Substitutions in a minibinder against a Xenorhabdus LysR regulator

The target is a LysR-family transcriptional regulator from Xenorhabdus, or possibly one domain of it.

Target sequence: MVARRLTVQKLIICASPDYLHSNGEPIIIDELSQHRCIVGFRRSQPVSWLFKEKNGEVKRYTPPATYEFADGDAILAATLGGCGFSQLPLWMVGKYLKSGELQEVLSGYSGIEIPISALWPKNRQLLPKIRHVVDTLVDMAENGLLD

Starting binder: GFEVLAESDGATVYPARSRREVRRILREFGADGQVLILSADYSDPAMNRYGVMVFDDADFSDEELEAIARAFLRAFLEFSRTGNVVYVRVRRRR

Predicted complex (target, then binder):
């Protein structure tokens, strides 16, 4: 297989300013156990949150779930509604971070980058139509993943 | 025109075997070069996400391929929230 890195997807730990005003802002990961956390639920299991550590390793943390949803849009809506913290991709929360409706927290640990790559068979010249699709995906990554 | 059909491994279309399913598709289609895969690497095989696009043999204009690329990425990002593998098939409509 041939792999080409397209971009990274950042995962952002965030909450609404209203939640933070009422409940305080965590400074270290362990403080999340004292807060309401909105956790993804997949295959009958809670989805772990991912944090970056100084040594380059990924720390996995399963917060105590106050709320559980299988749907990312529901997680986002609950986060916007002041229900607690969530970890969501930057492409979902970016406009709310810019508007101030959501605020990133734990900034020293947040923002872990998930590589997104294109893969195709090694033993074949890349077909022109697939090359054009790959080039378009690269252009989209440079200008934003979603409009 | 064309149509894009997007399905996830957690839905009504495929029993999910995430990485295993991707490997099977690669063996079936990879030799003819009509497959493109997106991967999101969470450094955990159980959490990794894949989008698998399969083209038919039809020709597409550059504008159509750009629309297909956007549809593929959107489907990958949207459906990967609910499953580990998103399948995208592109067909020429008559």
């Amino acid at each position: 297989m041939v792999a080409r890195r397209l971009t990274v997807q950042k995962l952002i730990i965030c909450a609404s300013p209203d939640y933070l005003h009422s409940n305080g802002e965590p400074i270290i990961i362990d403080e999340l156990s004292q807060h309401r956390c909105i956790v993804g639920f997949r295959r009958s299991q809670p989805v772990s949150w991912l944090f970056k550590e100084k040594n380059g390793e990924v720390k996995r943390y399963t917060p105590p779930a106050t709320y559980e949803f299988a749907d990312g849009d529901a997680i986002l809506a609950a986060t916007l509604g002041g229900c607690g913290f969530s970890q969501l991709p930057l492409w979902m929360v970016g406009k709310y971070l810019k508007s101030g409706e959501l605020q990133e927290v734990l900034s020293g640990y947040s923002g872990i980058e998930i590589p997104i790559s294109a893969l195709w068979p090694k033993n074949r010249q890349l077909l022109p139509k697939i090359r054009h699709v790959v080039d378009t995906l690269v252009d989209m990554a440079e200008n934003g993943l979603l409009d | 025109g064309f149509e894009v059909l997007a399905e996830s491994d957690g839905a009504t279309v495929y029993p999910a075997r995430s990485r295993r399913e991707v490997r099977r598709i690669l063996r079936e289609f990879g030799a003819d070069g009509q497959v493109l895969i997106l991967s999101a690497d969470y450094s955990d095989p159980a959490m990794n996400r894949y989008g698998v696009m399969v083209f038919d043999d039809a020709d597409f204009s550059d504008e159509e391929l750009e629309a297909i690329a956007r549809a593929f990425l959107r489907a990958f990002l949207e459906f990967s929230r609910t499953g580990n593998v998103v399948y995208v098939r592109v067909r020429r409509r008559r």

Nothing here was measured in a lab: every structure and outcome is a computed prediction.

1. Q: Compared with the starting binder, does the L65->Q + N84->Q version bind better? A: No, predicted binding is on a par, so the start remains the running best. In the binder's second helix, Q65 keeps leucine's contacts with target K129 and H132 but loses V133, while loop residue 84 still only grazes the target. This partly polar patch seems to tolerate an amide.

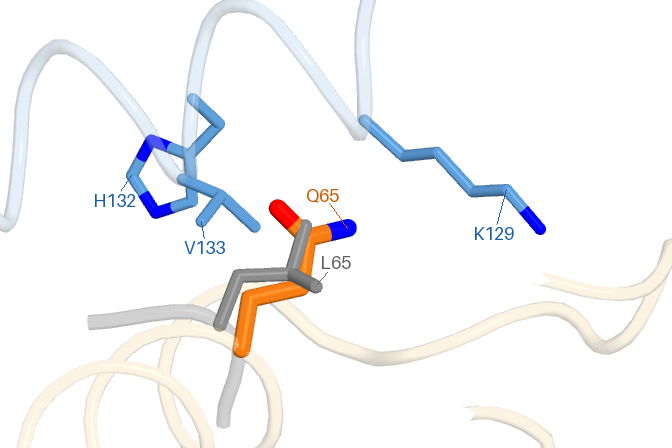
L65->Q beside target K129, H132 and V133, with the old binder laid onto the new pose, the old side chain gray, the new one orange and target residues blue. Dashes in these pictures mark polar contacts in a single prediction; the text goes by what most predictions agree on, which may be fewer bonds.

2. Q: Is the binder worse after L73->F? A: No, it is predicted to bind about the same, and the substitution is dropped. Further along that helix, the ring keeps leucine's contacts with target L137 and M140 and adds I116. This greasy patch apparently accepts extra bulk without rewarding it.

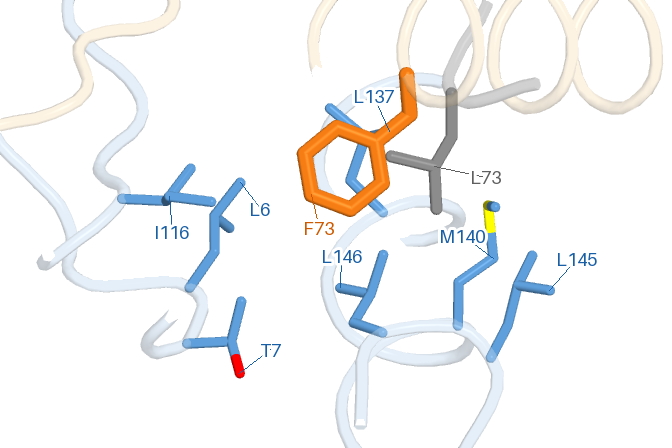
L73->F near target I116, L137 and M140.

3. Q: Is L38->F + G83->R worth making? A: Probably not; binding is predicted to fall. L38, on the binder's third strand, rests against target A118. The ring also reaches target L6 and L137, but binder L36 loses target V133, and loop residue R83 finds no steady partner. Either substitution could be responsible.

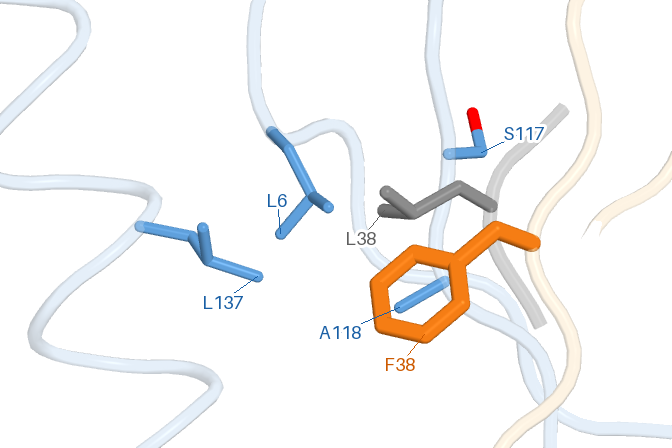
L38->F near target L6, A118 and L137.

4. Q: What is L38->Y likely to do to binding? A: Likely diminish it. Tyrosine gives up the packing against target A118 and only brushes S117, while binder L36 again loses target V133. A large ring with a polar tip probably fits this nonpolar spot poorly.

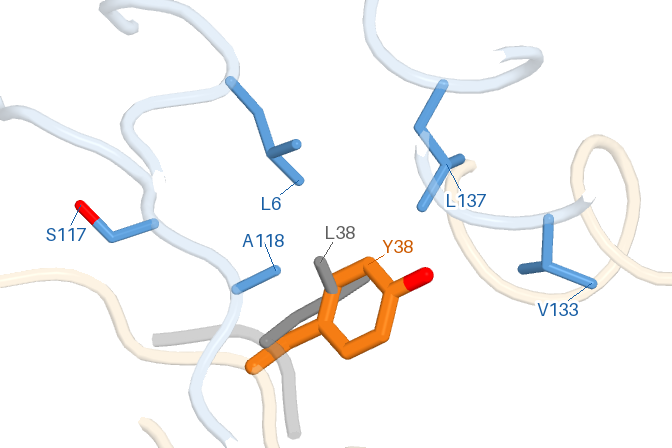
L38->Y near target S117, A118 and V133.

5. Q: Does L77->V + N84->P help or hurt? A: It hurts predicted binding. In the second helix, the shorter valine keeps target W91 but no longer reaches L146. Proline, like asparagine, only skims target R42. Lost hydrophobic reach or a stiffer loop could explain the decline.

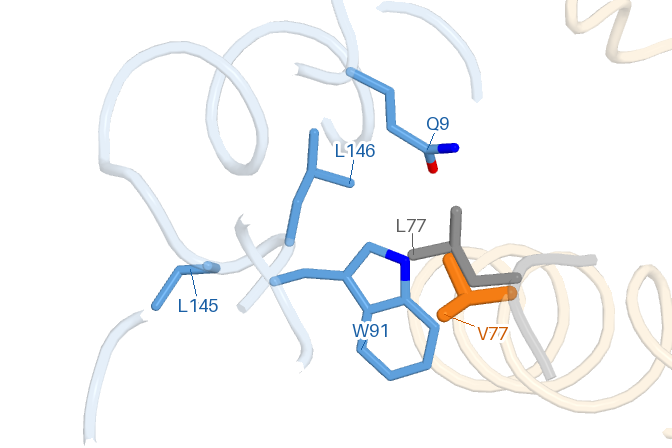
L77->V near target W91 and L146.

6. Q: Is binding preserved in the I37->V + L38->R variant? A: No, it is predicted to be reduced. The pose shifts, and the third strand pairs differently with the target: the backbone hydrogen bond to target L119 passes from binder residue 37 to 36, and that to target S117 from 39 to 38. Binder L36 loses target V133 and V134. The strand may be slipping to keep arginine's charge out of a nonpolar site.

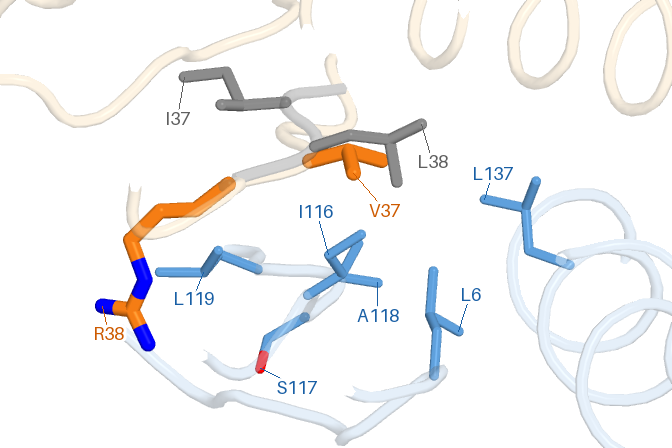
I37->V + L38->R near target L6, S117 and L119, with the old binder laid onto the new pose.

7. Q: Against the running best, does L36->F + S43->Y improve binding? A: No, predicted binding is level. On the third strand, F36 keeps target I130, V133 and V134, trading W120 for A118 and L137. In a loop where serine hardly made contact, Y43 lies against target L50, V58, I112 and I114 and hydrogen-bonds to the E113 backbone. The contacts do not explain why this brings no gain.

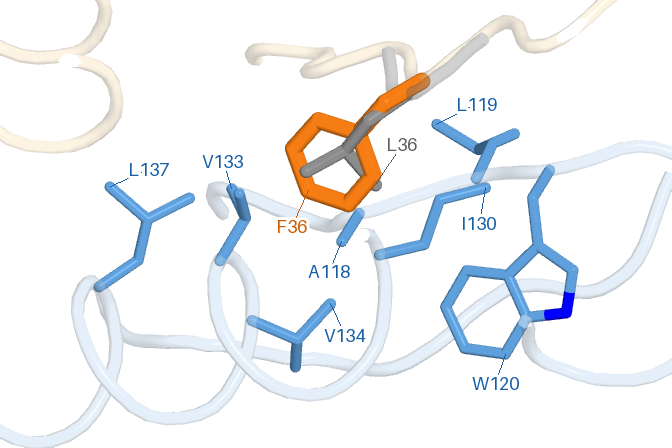
L36->F among target A118, W120, I130, V133, V134 and L137.

8. Q: Does G33->L + R49->Q make this a worse binder? A: No, it is expected to bind about the same. Loop residue L33 now leans on target R124, and Q49, on the fourth strand, removes a positive charge close to target R42. Both look sensible chemically, yet together they bring no benefit.

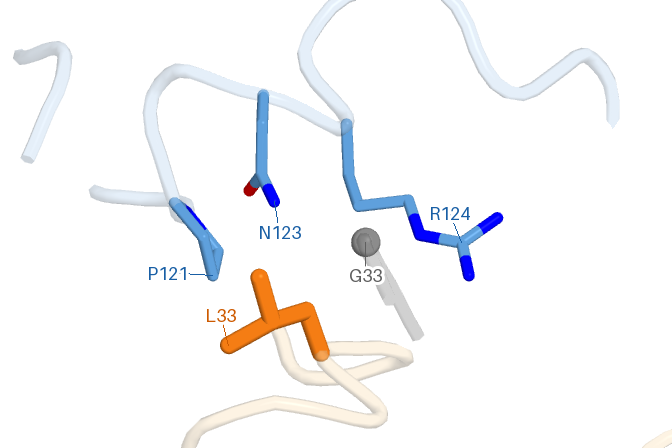
G33->L near target P121, N123 and R124.

9. Q: Would L36->G be worth it? A: Probably not; weaker binding is predicted. Leucine sits among target W120, I130, V133 and V134, whereas glycine only just reaches I130. Since phenylalanine was tolerated in round 7, this hollow probably needs a sizeable hydrophobic side chain.

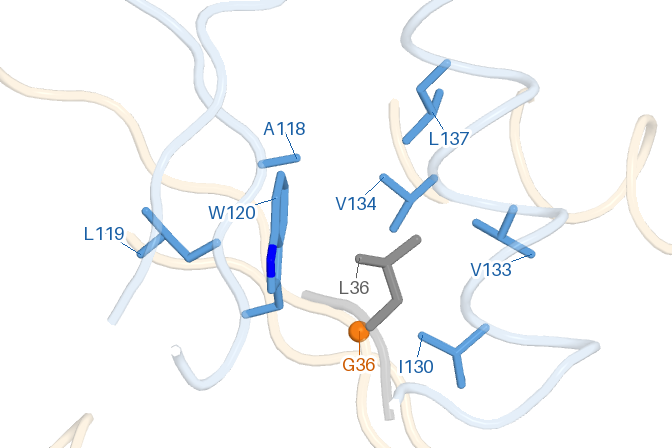
L36->G among target W120, I130, V133 and V134.

10. Q: What is the likely effect of L38->S + D56->L? A: Likely a large loss of binding. L38 had rested on target A118, and loop residue D56 had a backbone hydrogen bond to target K129. The variant has no reliably predicted pose, so its contacts cannot be read, nor the blame divided.

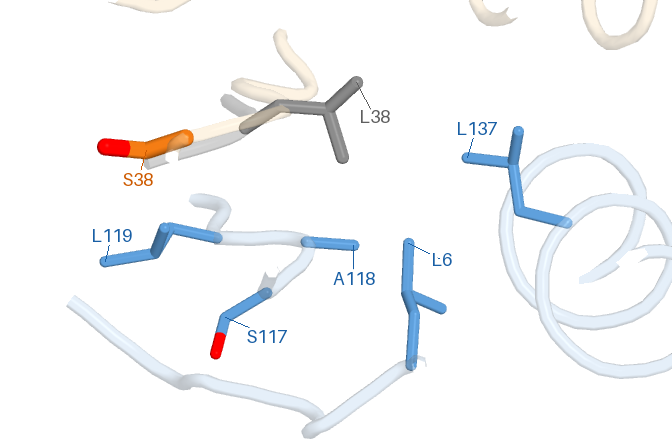
L38->S near target S117, A118 and L119.

11. Q: Does D32->G + L38->G help or hurt? A: It hurts badly, by prediction. Loop residue 32 loses only a glancing contact with target R124, while G38 has no side chain to set against target A118. Position 38 is the likelier cause, as every variant replacing its leucine has fared worse. The start is still the running best.

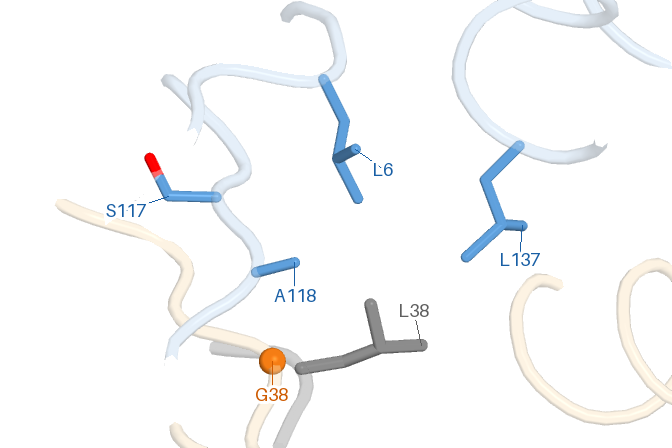
L38->G near target S117 and A118.

12. Q: Does the S80->E + R81->F variant preserve binding? A: Predicted binding is preserved and improved, making this the running best. Both residues lie at the end of the second helix and previously contributed little contact. E80 forms a salt bridge and a backbone hydrogen bond with target R42, and F81 settles against target G72, I75, L88, P89 and M92. That largely nonpolar surface plausibly suits a ring better than arginine, though the round does not separate the two substitutions.

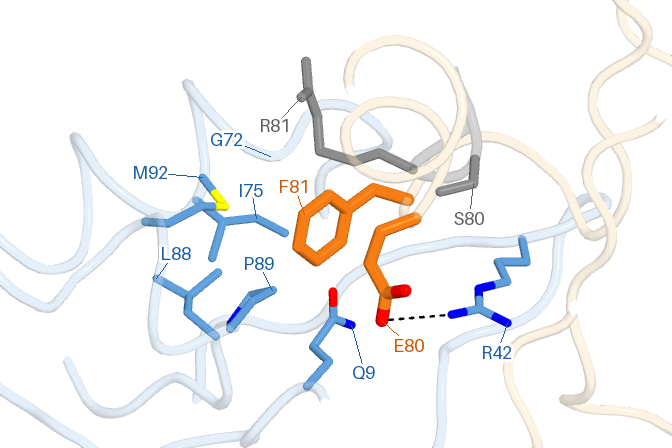
S80->E + R81->F near target R42, G72, I75, L88, P89 and M92.

13. Q: Compared with the running best, does V86->K bind better? A: Yes, predicted binding improves, and K86 is carried forward. In the loop after the second helix, valine had no steady partner, whereas lysine forms a salt bridge with target D73. Opposite charges probably account for the gain, although contacts around the third strand also rearrange.

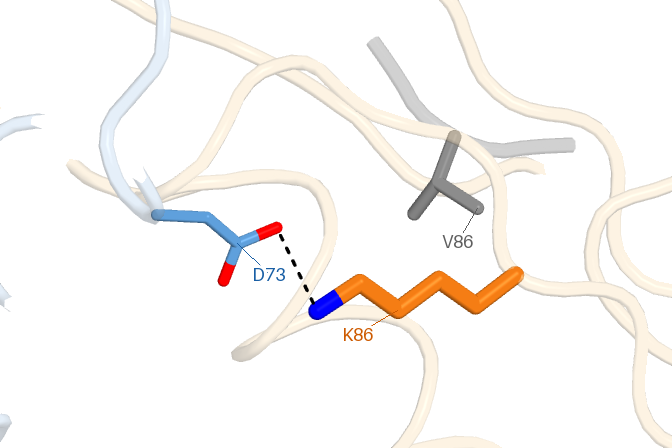
V86->K beside target D73, with the old binder laid onto the new pose.

14. Q: Is the binder worse with A31->S + R74->F? A: No, predicted binding is about the same, and neither is kept. Loop residue 31 grazes target R124 either way. In the second helix, R74 by now only brushes target L145 and D147, while F74 lies against M140 and L146. The contacts leave the lack of gain unexplained.

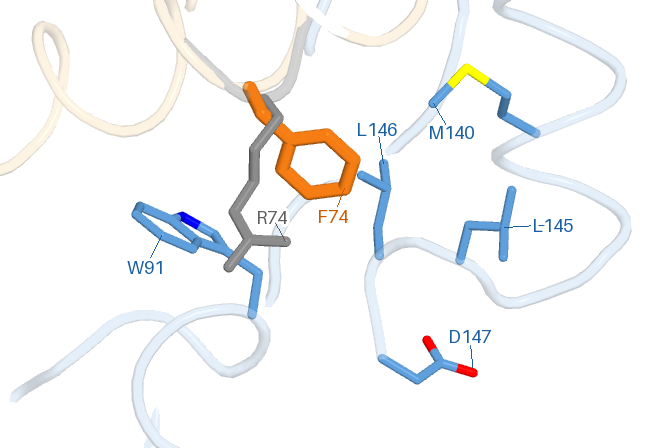
R74->F near target M140, L145, L146 and D147.

15. Q: Is D62->E + E80->A worthwhile? A: Probably, yes. A gain in binding is predicted, and this becomes the running best. Early in the second helix, E62 rests on target H132 as aspartate did. A80 gives up glutamate's bonds to target R42 and Q9, while binder L77 gains packing and a backbone hydrogen bond with Q9. The smaller residue may let the helix settle, but neither substitution is tested alone. With the salt bridge dispensable here, F81 looks the likelier source of round 12's gain.

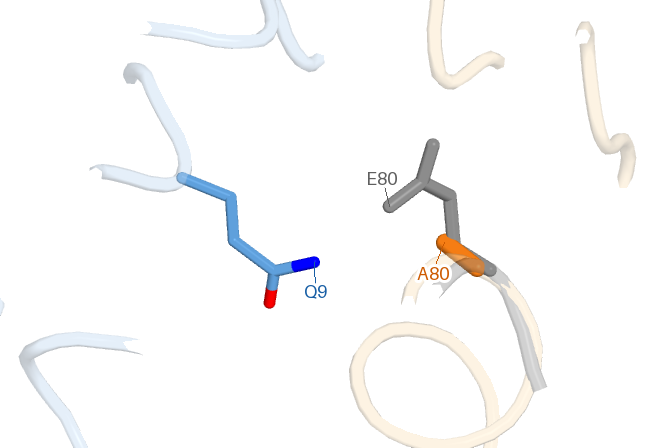
E80->A beside target Q9, with the old binder laid onto the new pose.

16. Q: What is E78->D likely to do to binding? A: Likely nothing, so E78 stays. This helix residue lies near the like charges of target D71 and D73 and hydrogen-bonds to the G72 backbone. The shorter aspartate loses that bond but is no longer close to D73, effects that may cancel.

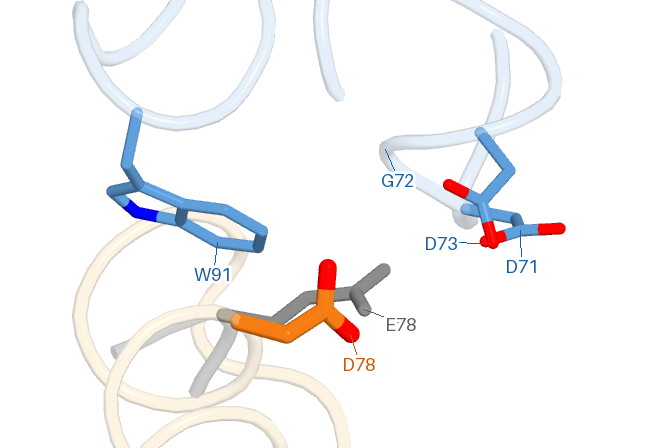
E78->D near target D71, G72 and D73.

17. Q: Does L73->R + G83->D help or hurt? A: It is predicted to hurt, and is dropped. R73 still contacts target L137 and M140 and adds L146, but brings a charge to a greasy patch. D83 meets target R42, while binder L77, F81 and N84 lose contacts with target Q9, Q87 and F41 respectively. Either the misplaced charge or the loss of a flexible loop glycine may be the cause.

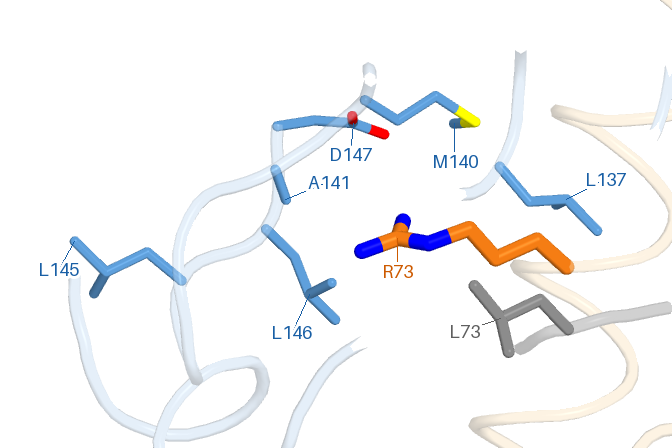
L73->R near target L137, M140 and L146.

The overall best comes from round 15. It carries D62->E + S80->A + R81->F + V86->K and is predicted to bind far better than the start, with a confidently modelled interface.

Final binder: GFEVLAESDGATVYPARSRREVRRILREFGADGQVLILSADYSDPAMNRYGVMVFDDADFSEEELEAIARAFLRAFLEFAFTGNVKYVRVRRRR

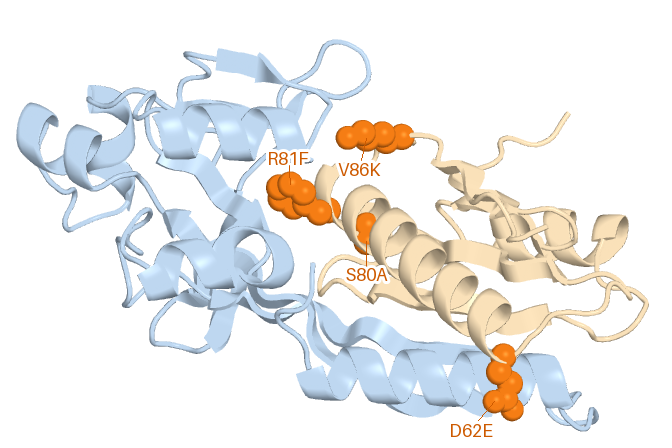
The final complex, with the target pale blue, the binder pale orange and the side chains that differ from the start as orange spheres.

The predictions favor a binder whose third strand pairs, through the backbones of I37, S39 and D41, with target L119, S117 and P115. On that strand they favor a sizeable hydrophobic residue at 36 and leucine at 38, against target A118. Along the second helix, they favor leucine or phenylalanine at 73 for target L137 and M140, and probably leucine at 77 for target W91. The gains come with an aromatic ring at 81 by target L88 and P89, a lysine at 86 facing target D71 and D73, and alanine at 80 together with glutamate at 62.

The predictions argue against glycine at 36 and against replacing L38, whether with something larger, smaller or charged. Less certainly, since these were changed only in pairs, they discourage a charge at 73, a shorter side chain at 77, proline at 84 and replacing G83. Extra contact alone, as at 43, 73 and 74, brings no predicted gain.